Biochemist: We have an 81-residue minibinder and its target, a SpoIIAA-like protein from Cytophagales.

The target sequence is MSLIKIGDNKFYTISVSTEKNRAYLKIIGFWRTPEQVPDYINHWVSGVSKLKKGFTLLTDASEMKTHPKEVVKLHEQAQAILLKAGVSKVAEILKDDVAEMQLNAVAKTTQFPKKNFSTAAEAEAWLDL

The starting binder is MKSEKAEELREIIKEKVKKAVKKMAGGDKTLLEKAMKYADIGGDSLDNEKDEEIEVLKAEDNVNWLVDLFKDYYKELKAAQ

Co-folded model of the target and the binder:
Amino acid sequence: MSLIKIGDNKFYTISVSTEKNRAYLKIIGFWRTPEQVPDYINHWVSGVSKLKKGFTLLTDASEMKTHPKEVVKLHEQAQAILLKAGVSKVAEILKDDVAEMQLNAVAKTTQFPKKNFSTAAEAEAWLDL
Amino acid sequence: MKSEKAEELREIIKEKVKKAVKKMAGGDKTLLEKAMKYADIGGDSLDNEKDEEIEVLKAEDNVNWLVDLFKDYYKELKAAQ
Repeated sequence: MSLIKIGDNKFYTISVSTEKNRAYLKIIGFWRTPEQVPDYINHWVSGVSKLKKGFTLLTDASEMKTHPKEVVKLHEQAQAILLKAGVSKVAEILKDDVAEMQLNAVAKTTQFPKKNFSTAAEAEAWLDL
Repeated sequence: MKSEKAEELREIIKEKVKKAVKKMAGGDKTLLEKAMKYADIGGDSLDNEKDEEIEVLKAEDNVNWLVDLFKDYYKELKAAQ
């Protein structure tokens, strides 16, 4: 499987597979402010432009820490872009209880079509169904 | 040992959550105790954050948002009963 890297830095990785029609997000650590990730939204705009409506998303949030309110708003903004572009299923890998609560709350606000998993294997299997 | 700054943040959140949930629980001590356990943030959350990251989270807007997060979770627990 060939991945097109959209963004890669110390805070996140965004990649897409046109073959699988799938986006891959890894959320890493503590994002202090939206200004620390100034390209995050533009990377999503670029990433979804390479995908067809009905695409799936795998989010690895296993290294995500608790994020401040303004950064959580950024996650809401990103989910809105993904929904507008036609994301159909989202699998999220979560380990931290507060980070899980944060992403659950964001998904509830945006009506993000996600399901939580503890392992990548389970997440990928579900997305392949 | 847990960070002093993380414990300060947990205590701020606990007191605000306790006040809000106590009203919603209507005297149900079991539900209140469950909600306060989650407000303790699982022991692992916030202990991995650096002191400077905790100070960012201690800003009033962040505290209020975290409190709202736990209040919403409690409402979901109550509705599932």

How does it sit on the target?

Structural biologist: The predictions give it no reliable placement. All the structures and binding effects here are computed, and it would take experiments to confirm them.

Biochemist: Let's call the best design so far the parent and compare each candidate with it. What comes of swapping binder tyrosine 38 to leucine and asparagine 62 to methionine?

Structural biologist: These sit in helices 2 and 4, with no assignable contacts. The candidate scores below the parent. Its placement is also uncertain, so contacts can't explain why.

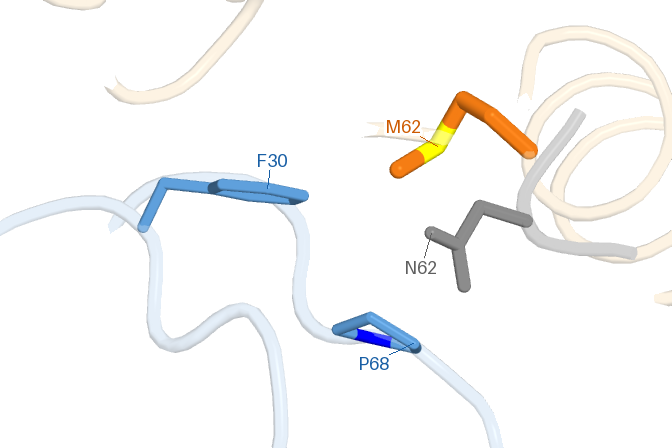
Asparagine 62 to methionine near target Phe30 and Pro68, with the old binder overlaid on the new pose, the old side chain gray, the new orange and target residues blue. Only one of the repeated predictions is pictured each time, with dashes for its possible hydrogen bonds; the text goes by what most predictions agree on, which may be fewer bonds.

Biochemist: And glutamate 49 to valine with leucine 57 to glutamate?

Structural biologist: Glu49 is in a loop and Leu57 in helix 3, neither with a dependable partner. This ranks worse, and again there is no settled interface to interpret.

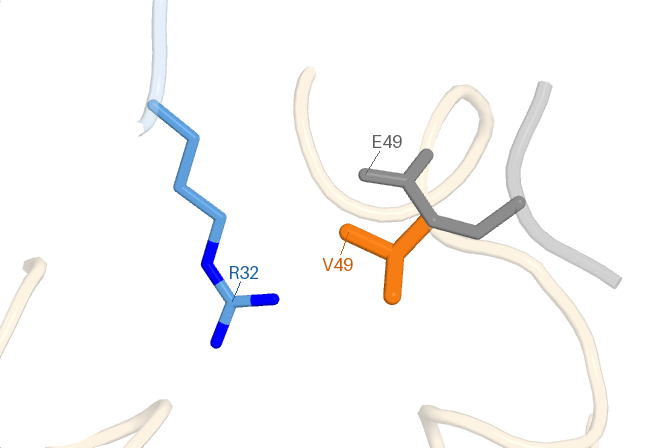
Glutamate 49 to valine near target Arg32, with the old binder overlaid on the new pose.

Biochemist: What about leucine 69 to phenylalanine and tyrosine 73 to arginine?

Structural biologist: Both belong to helix 4, their contacts unknown. The pair scores below the parent and leaves the placement unresolved, so the starting design stays.

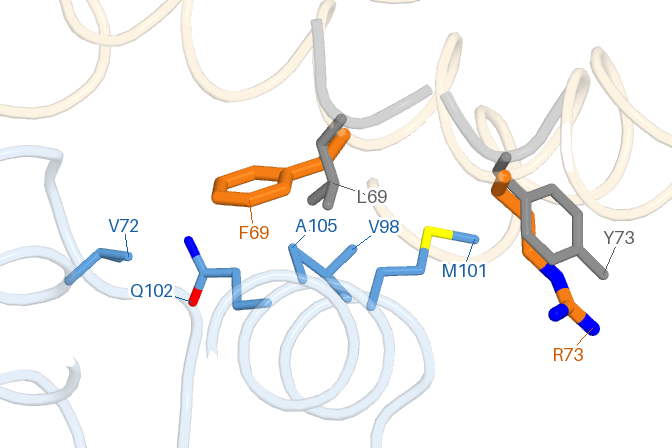
Leucine 69 to phenylalanine and tyrosine 73 to arginine, with target Val72, Val98, Met101, Gln102 and Ala105.

Biochemist: How about isoleucine 41 to lysine and glutamate 49 to tyrosine?

Structural biologist: Neither Ile41, in helix 2, nor the loop's Glu49 has a defined partner. This candidate ranks far better and becomes the parent. Tyr49 lies against target Phe30, Lys65, Thr66 and Asp96, hydrogen bonding to Asp96 and the Thr66 backbone. Lys41 only grazes target Asp97. A ring that covers surface while offering a hydroxyl could anchor the binder, though the lysine's charge may help too.

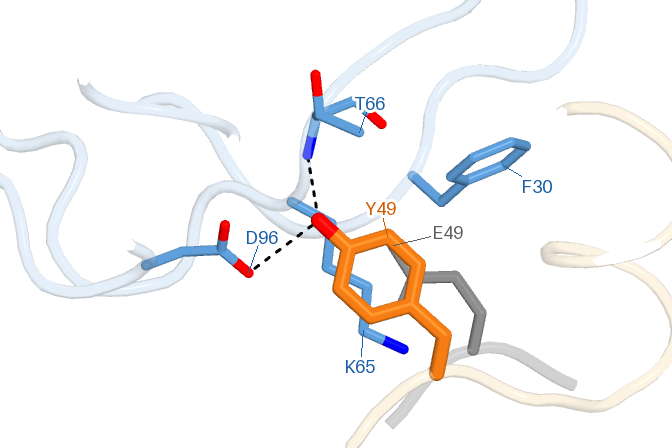
Glutamate 49 to tyrosine, with target Phe30, Lys65, Thr66 and Asp96.

Biochemist: What happens with tyrosine 38 to lysine and tryptophan 65 to tyrosine?

Structural biologist: Tyr38 has no consistent contact, while Trp65, in helix 4, rests on target Lys69 and Val72. The result scores above the parent, and both swaps carry forward. Tyr65 keeps those partners and adds target Gln102, and Lys38 reaches target Met101. Binder Lys41 settles against target Asp97, although binder Ser45 and Leu46 lose their packing against Asp96 and Val98. The smaller ring may suit that partly polar patch, and lysine's long carbon chain can lie along methionine, but their effects can't be separated.

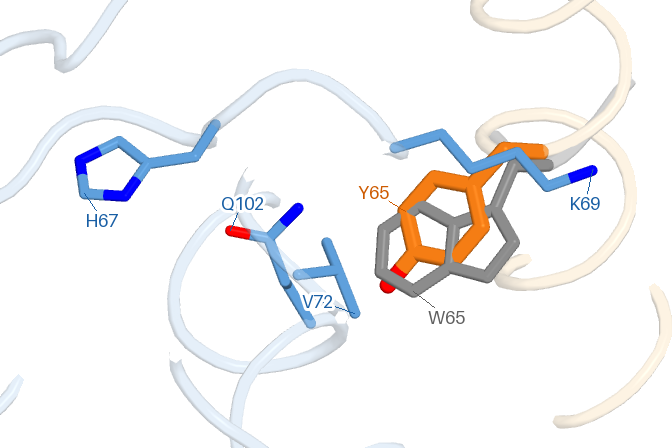
Tryptophan 65 to tyrosine, with target His67, Lys69, Val72 and Gln102.

Biochemist: And tyrosine 49 to glutamate with glutamate 53 to glutamine?

Structural biologist: Tyr49 covers target Phe30, Lys65 and Thr66 and bonds to Thr66 and Asp96. Glu53, in helix 3, meets target Phe30 and forms a salt bridge with Lys65. This ranks far worse. Glu49 merely brushes target Lys65, and Gln53 keeps Phe30 without the bridge. Binder Ser45 and Asn48 lose hydrogen bonds as well. Losing the ring and the charge pair probably outweighs the contacts gained elsewhere.

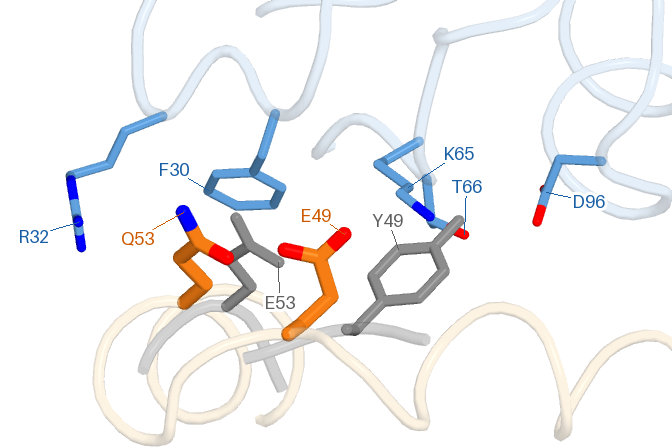
Tyrosine 49 to glutamate and glutamate 53 to glutamine, with target Phe30, Arg32, Lys65, Thr66 and Asp96.

Biochemist: What of leucine 57 to phenylalanine and leucine 69 to tyrosine?

Structural biologist: Leu57 touches target Phe30 and Thr66, and Leu69 touches target Met101 and Gln102. The candidate scores far below the parent. Phe57 adds target His67 and Pro68, but Tyr69 loses Gln102. Binder Lys41 also loses its packing against target Asp97, and binder Ser45 its bond to Asp96. Perhaps the larger rings nudge helix 2 away.

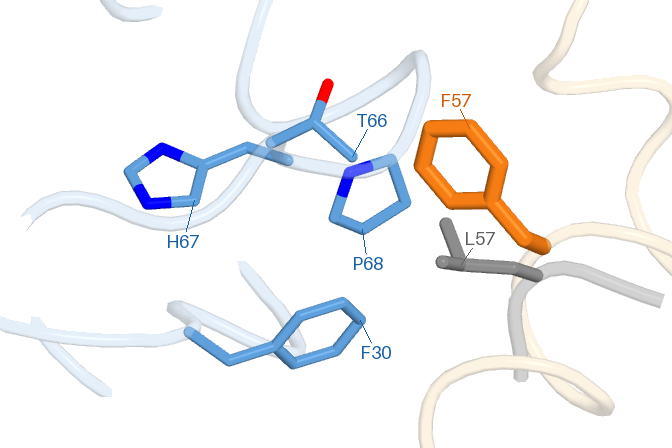
Leucine 57 to phenylalanine, with target Phe30, Thr66, His67 and Pro68.

Biochemist: How does glutamate 53 to valine fare with aspartate 61 to arginine?

Structural biologist: Glu53 engages target Phe30 and Lys65, while Asp61, in helix 4, skims target Lys69. The pair ranks far worse, and the binder no longer has a dependable position. Removing acids beside target lysines, while adding a positive charge, plausibly spoils the electrostatic match.

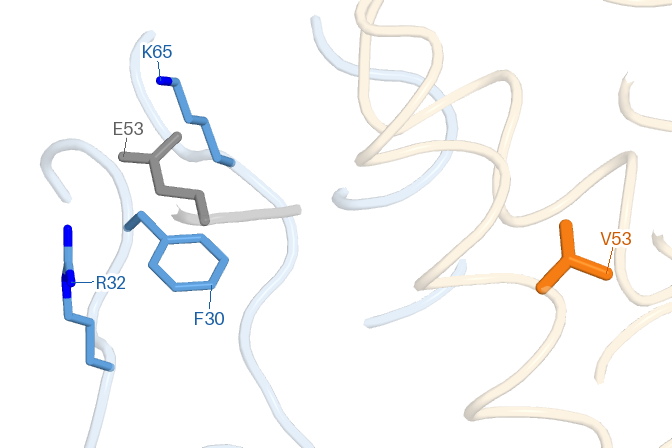
Glutamate 53 to valine, overlaid on the parent's pose, with target Phe30, Arg32 and Lys65.

Biochemist: And glutamate 52 to threonine with tyrosine 65 to asparagine?

Structural biologist: Glu52, in helix 3, lightly contacts target Arg32, and Tyr65 spans target Lys69, Val72 and Gln102. This scores far below the parent, with no clear placement. Asparagine may be too short to replace the ring, and losing an acid near arginine could also matter.

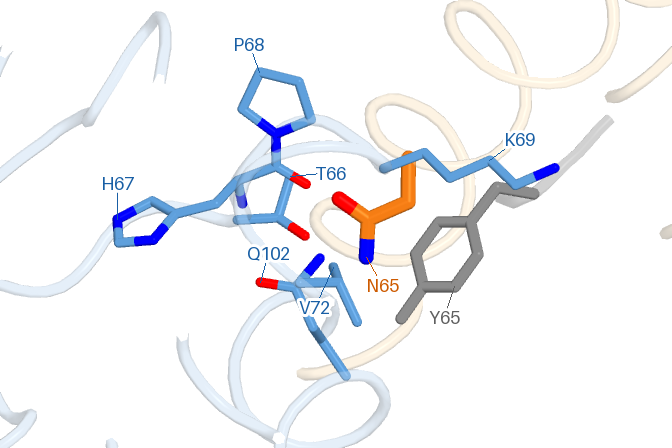
Tyrosine 65 to asparagine, overlaid on the parent's pose, with target residues including Lys69, Val72 and Gln102.

Biochemist: What about lysine 50 to glutamate and asparagine 62 to tryptophan?

Structural biologist: The loop's Lys50 just reaches target Lys65. Asn62 sits against target Pro68 and hydrogen bonds to the backbone of target Lys69. The candidate ranks far worse, and its pose becomes uncertain. Tryptophan may not fit where a small amide approaches the backbone, though the charge reversal could contribute.

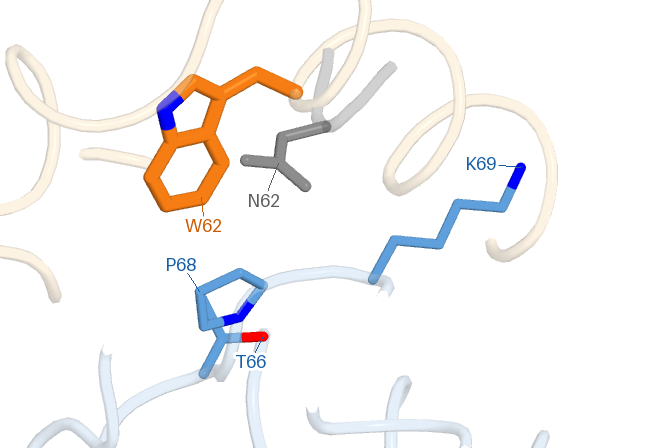
Asparagine 62 to tryptophan, overlaid on the parent's pose, with target Thr66, Pro68 and Lys69.

Biochemist: How about glutamate 53 to isoleucine and glutamate 76 to glycine?

Structural biologist: Glu53 lies by target Phe30 and pairs with Lys65, while Glu76, in helix 4, grazes target Lys108. This scores far below the parent and can't be placed reliably. Isoleucine cannot form a salt bridge, and glycine may loosen the helix.

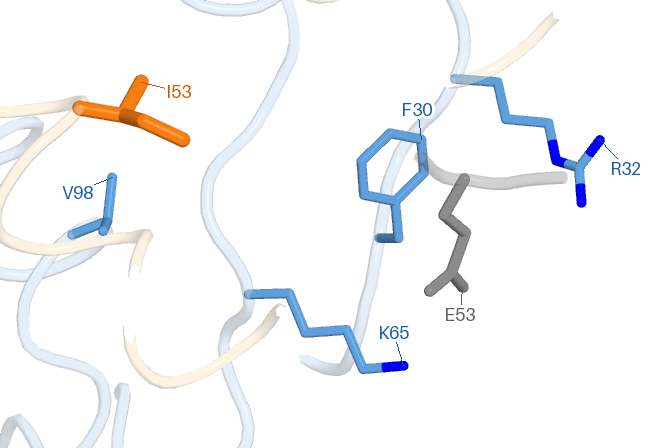
Glutamate 53 to isoleucine, overlaid on the parent's pose, with target Phe30, Arg32, Lys65 and Val98.

Biochemist: And lysine 38 to tyrosine with tyrosine 49 to glutamine?

Structural biologist: Lys38 leans on target Met101, and Tyr49 links target Phe30, Lys65, Thr66 and Asp96. The result ranks far worse. Tyr38 finds no stable partner. Gln49 keeps target Lys65 and the Thr66 backbone bond but loses Phe30 and Asp96. Glutamine seems to do only part of tyrosine's job, and new contacts from binder Ser45, Leu57 and Tyr65 apparently don't offset the combined losses.

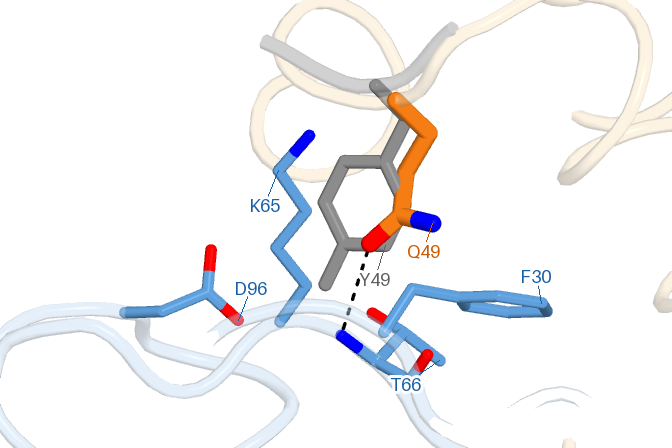
Tyrosine 49 to glutamine, with target Phe30, Lys65, Thr66 and Asp96.

Biochemist: What comes of alanine 35 to valine and glycine 42 to serine?

Structural biologist: Both are in helix 2, where Ala35 makes no lasting contact and Gly42 brushes target Asp97 and Val98. The candidate ranks better and becomes the parent. Ser42 now nestles against target Asp97, while binder Lys41 gives up its packing there, and Val35 stays off the interface. Serine may fill a small gap or steady the helix, though valine could be helping within the binder.

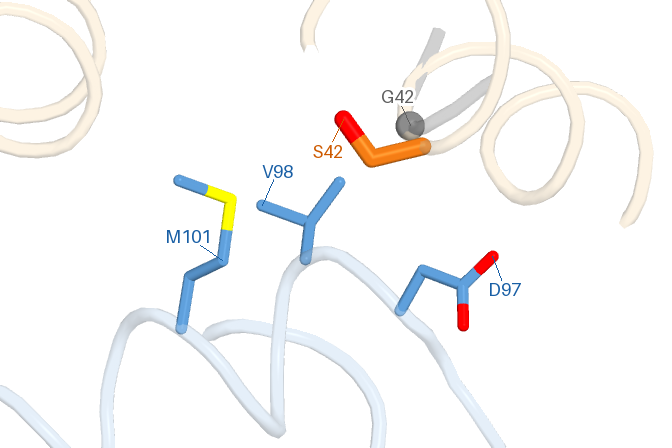
Glycine 42 to serine, with target Asp97, Val98 and Met101.

Biochemist: What about lysine 38 to valine and leucine 57 to isoleucine?

Structural biologist: Lys38 meets target Met101, and Leu57 meets target Phe30 and Thr66. Together the swaps score far below the parent. Val38 loses Met101, and Ile57 retains only Phe30. Valine probably lacks the reach, and isoleucine's branching near the backbone may fit less well.

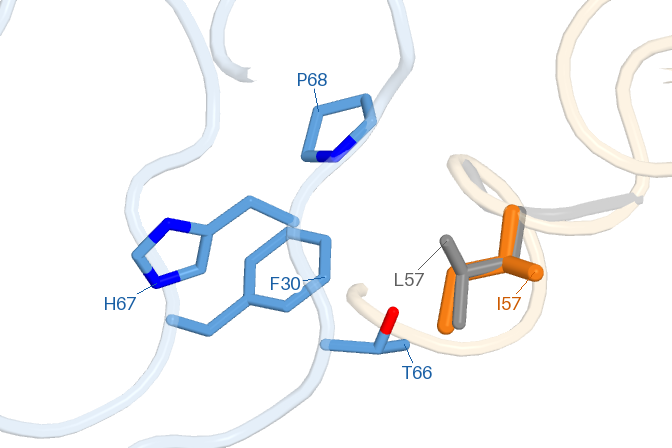
Leucine 57 to isoleucine, with target Phe30, Thr66, His67 and Pro68.

Biochemist: How does tyrosine 49 to glutamine fare with leucine 69 to tyrosine?

Structural biologist: Tyr49 contacts target Phe30, Lys65, Thr66 and Asp96, and Leu69 rests on target Met101 and Gln102. This ranks worse. Gln49 bonds to target Thr66 but again misses Phe30 and Asp96, while Tyr69 adds target Ala105. Among other shifts, binder Ser45 gains target Val98, binder Ser42 loses Asp97, and binder Glu53 loses its salt bridge. The losses around position 49 likely count for more than the gains.

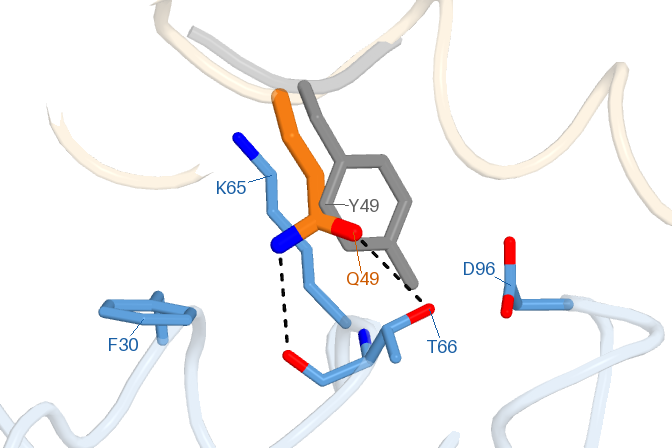
Tyrosine 49 to glutamine, beside target Phe30, Lys65, Thr66 and Asp96.

Biochemist: And glutamate 53 to arginine with phenylalanine 70 to tyrosine?

Structural biologist: Glu53 touches target Phe30 and bridges to Lys65, while Phe70, in helix 4, lies against target Met101. The candidate scores far below the parent. The Phe30 and Met101 contacts survive, but the bridge goes. Binder Asn48 loses its bond to target Lys65, and binder Tyr49 loses Asp96 while gaining a bond to Thr66. Arginine probably repels the target lysine and disturbs its surroundings, although Tyr70 may share the blame.

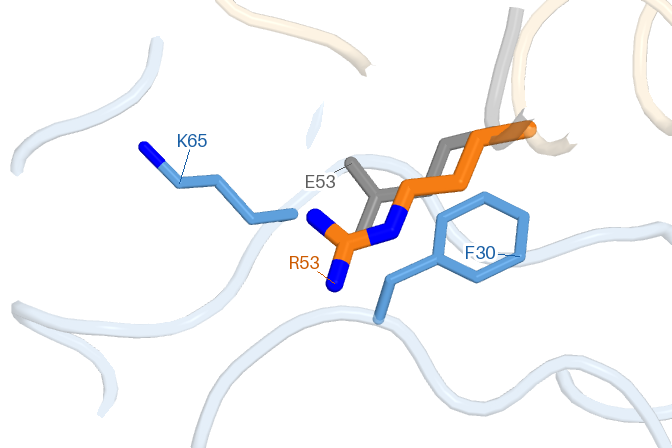
Glutamate 53 to arginine, with target Phe30 and Lys65.

Biochemist: Which design comes out on top?

Structural biologist: The one carrying Val35, Lys38, Lys41, Ser42, Tyr49 and Tyr65. It ranks far better than the start and has a confidently predicted interface.

Its sequence is MKSEKAEELREIIKEKVKKAVKKMAGGDKTLLEKVMKKADKSGDSLDNYKDEEIEVLKAEDNVNYLVDLFKDYYKELKAAQ

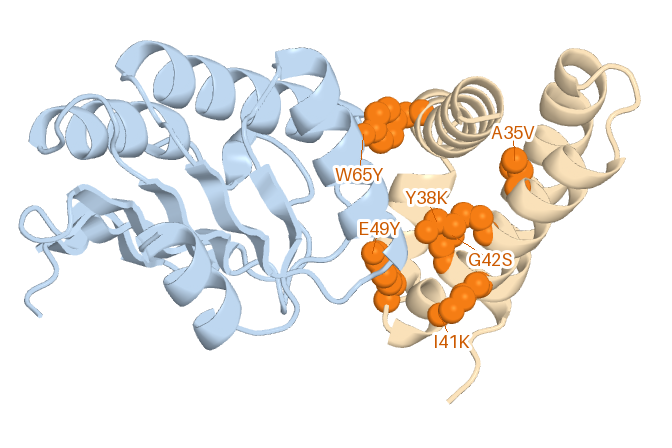
The final complex, with the target pale blue, the binder pale orange and side chains that differ from the start as orange spheres.

Biochemist: So what does this target want from a binder?

Structural biologist: The swaps come in pairs, so individual preferences are inferences. The predictions favor tyrosine at binder position 49, covering target Phe30 and Lys65 and bonding to Thr66 and Asp96. In helix 3, they favor glutamates at 52 and 53 opposite target Arg32 and Lys65, with the binder's aliphatic Val56 and Leu57 against Phe30.

Helix 2 supplies a long Lys38 for target Met101, Lys41 for a salt bridge with target Asp97, and small serines at 42 and 45 for Asp97 and Asp96. Helix 4 supplies a compact Asn62 for the target backbone, an aromatic Tyr65 beside target Val72, and hydrophobic Leu69 and Phe70 around Met101.

The predictions argue against removing the acid at 53 or the rings at 49 and 65, shortening the side chain at 38, reshaping Leu57, or adding bulk at 62 or 69.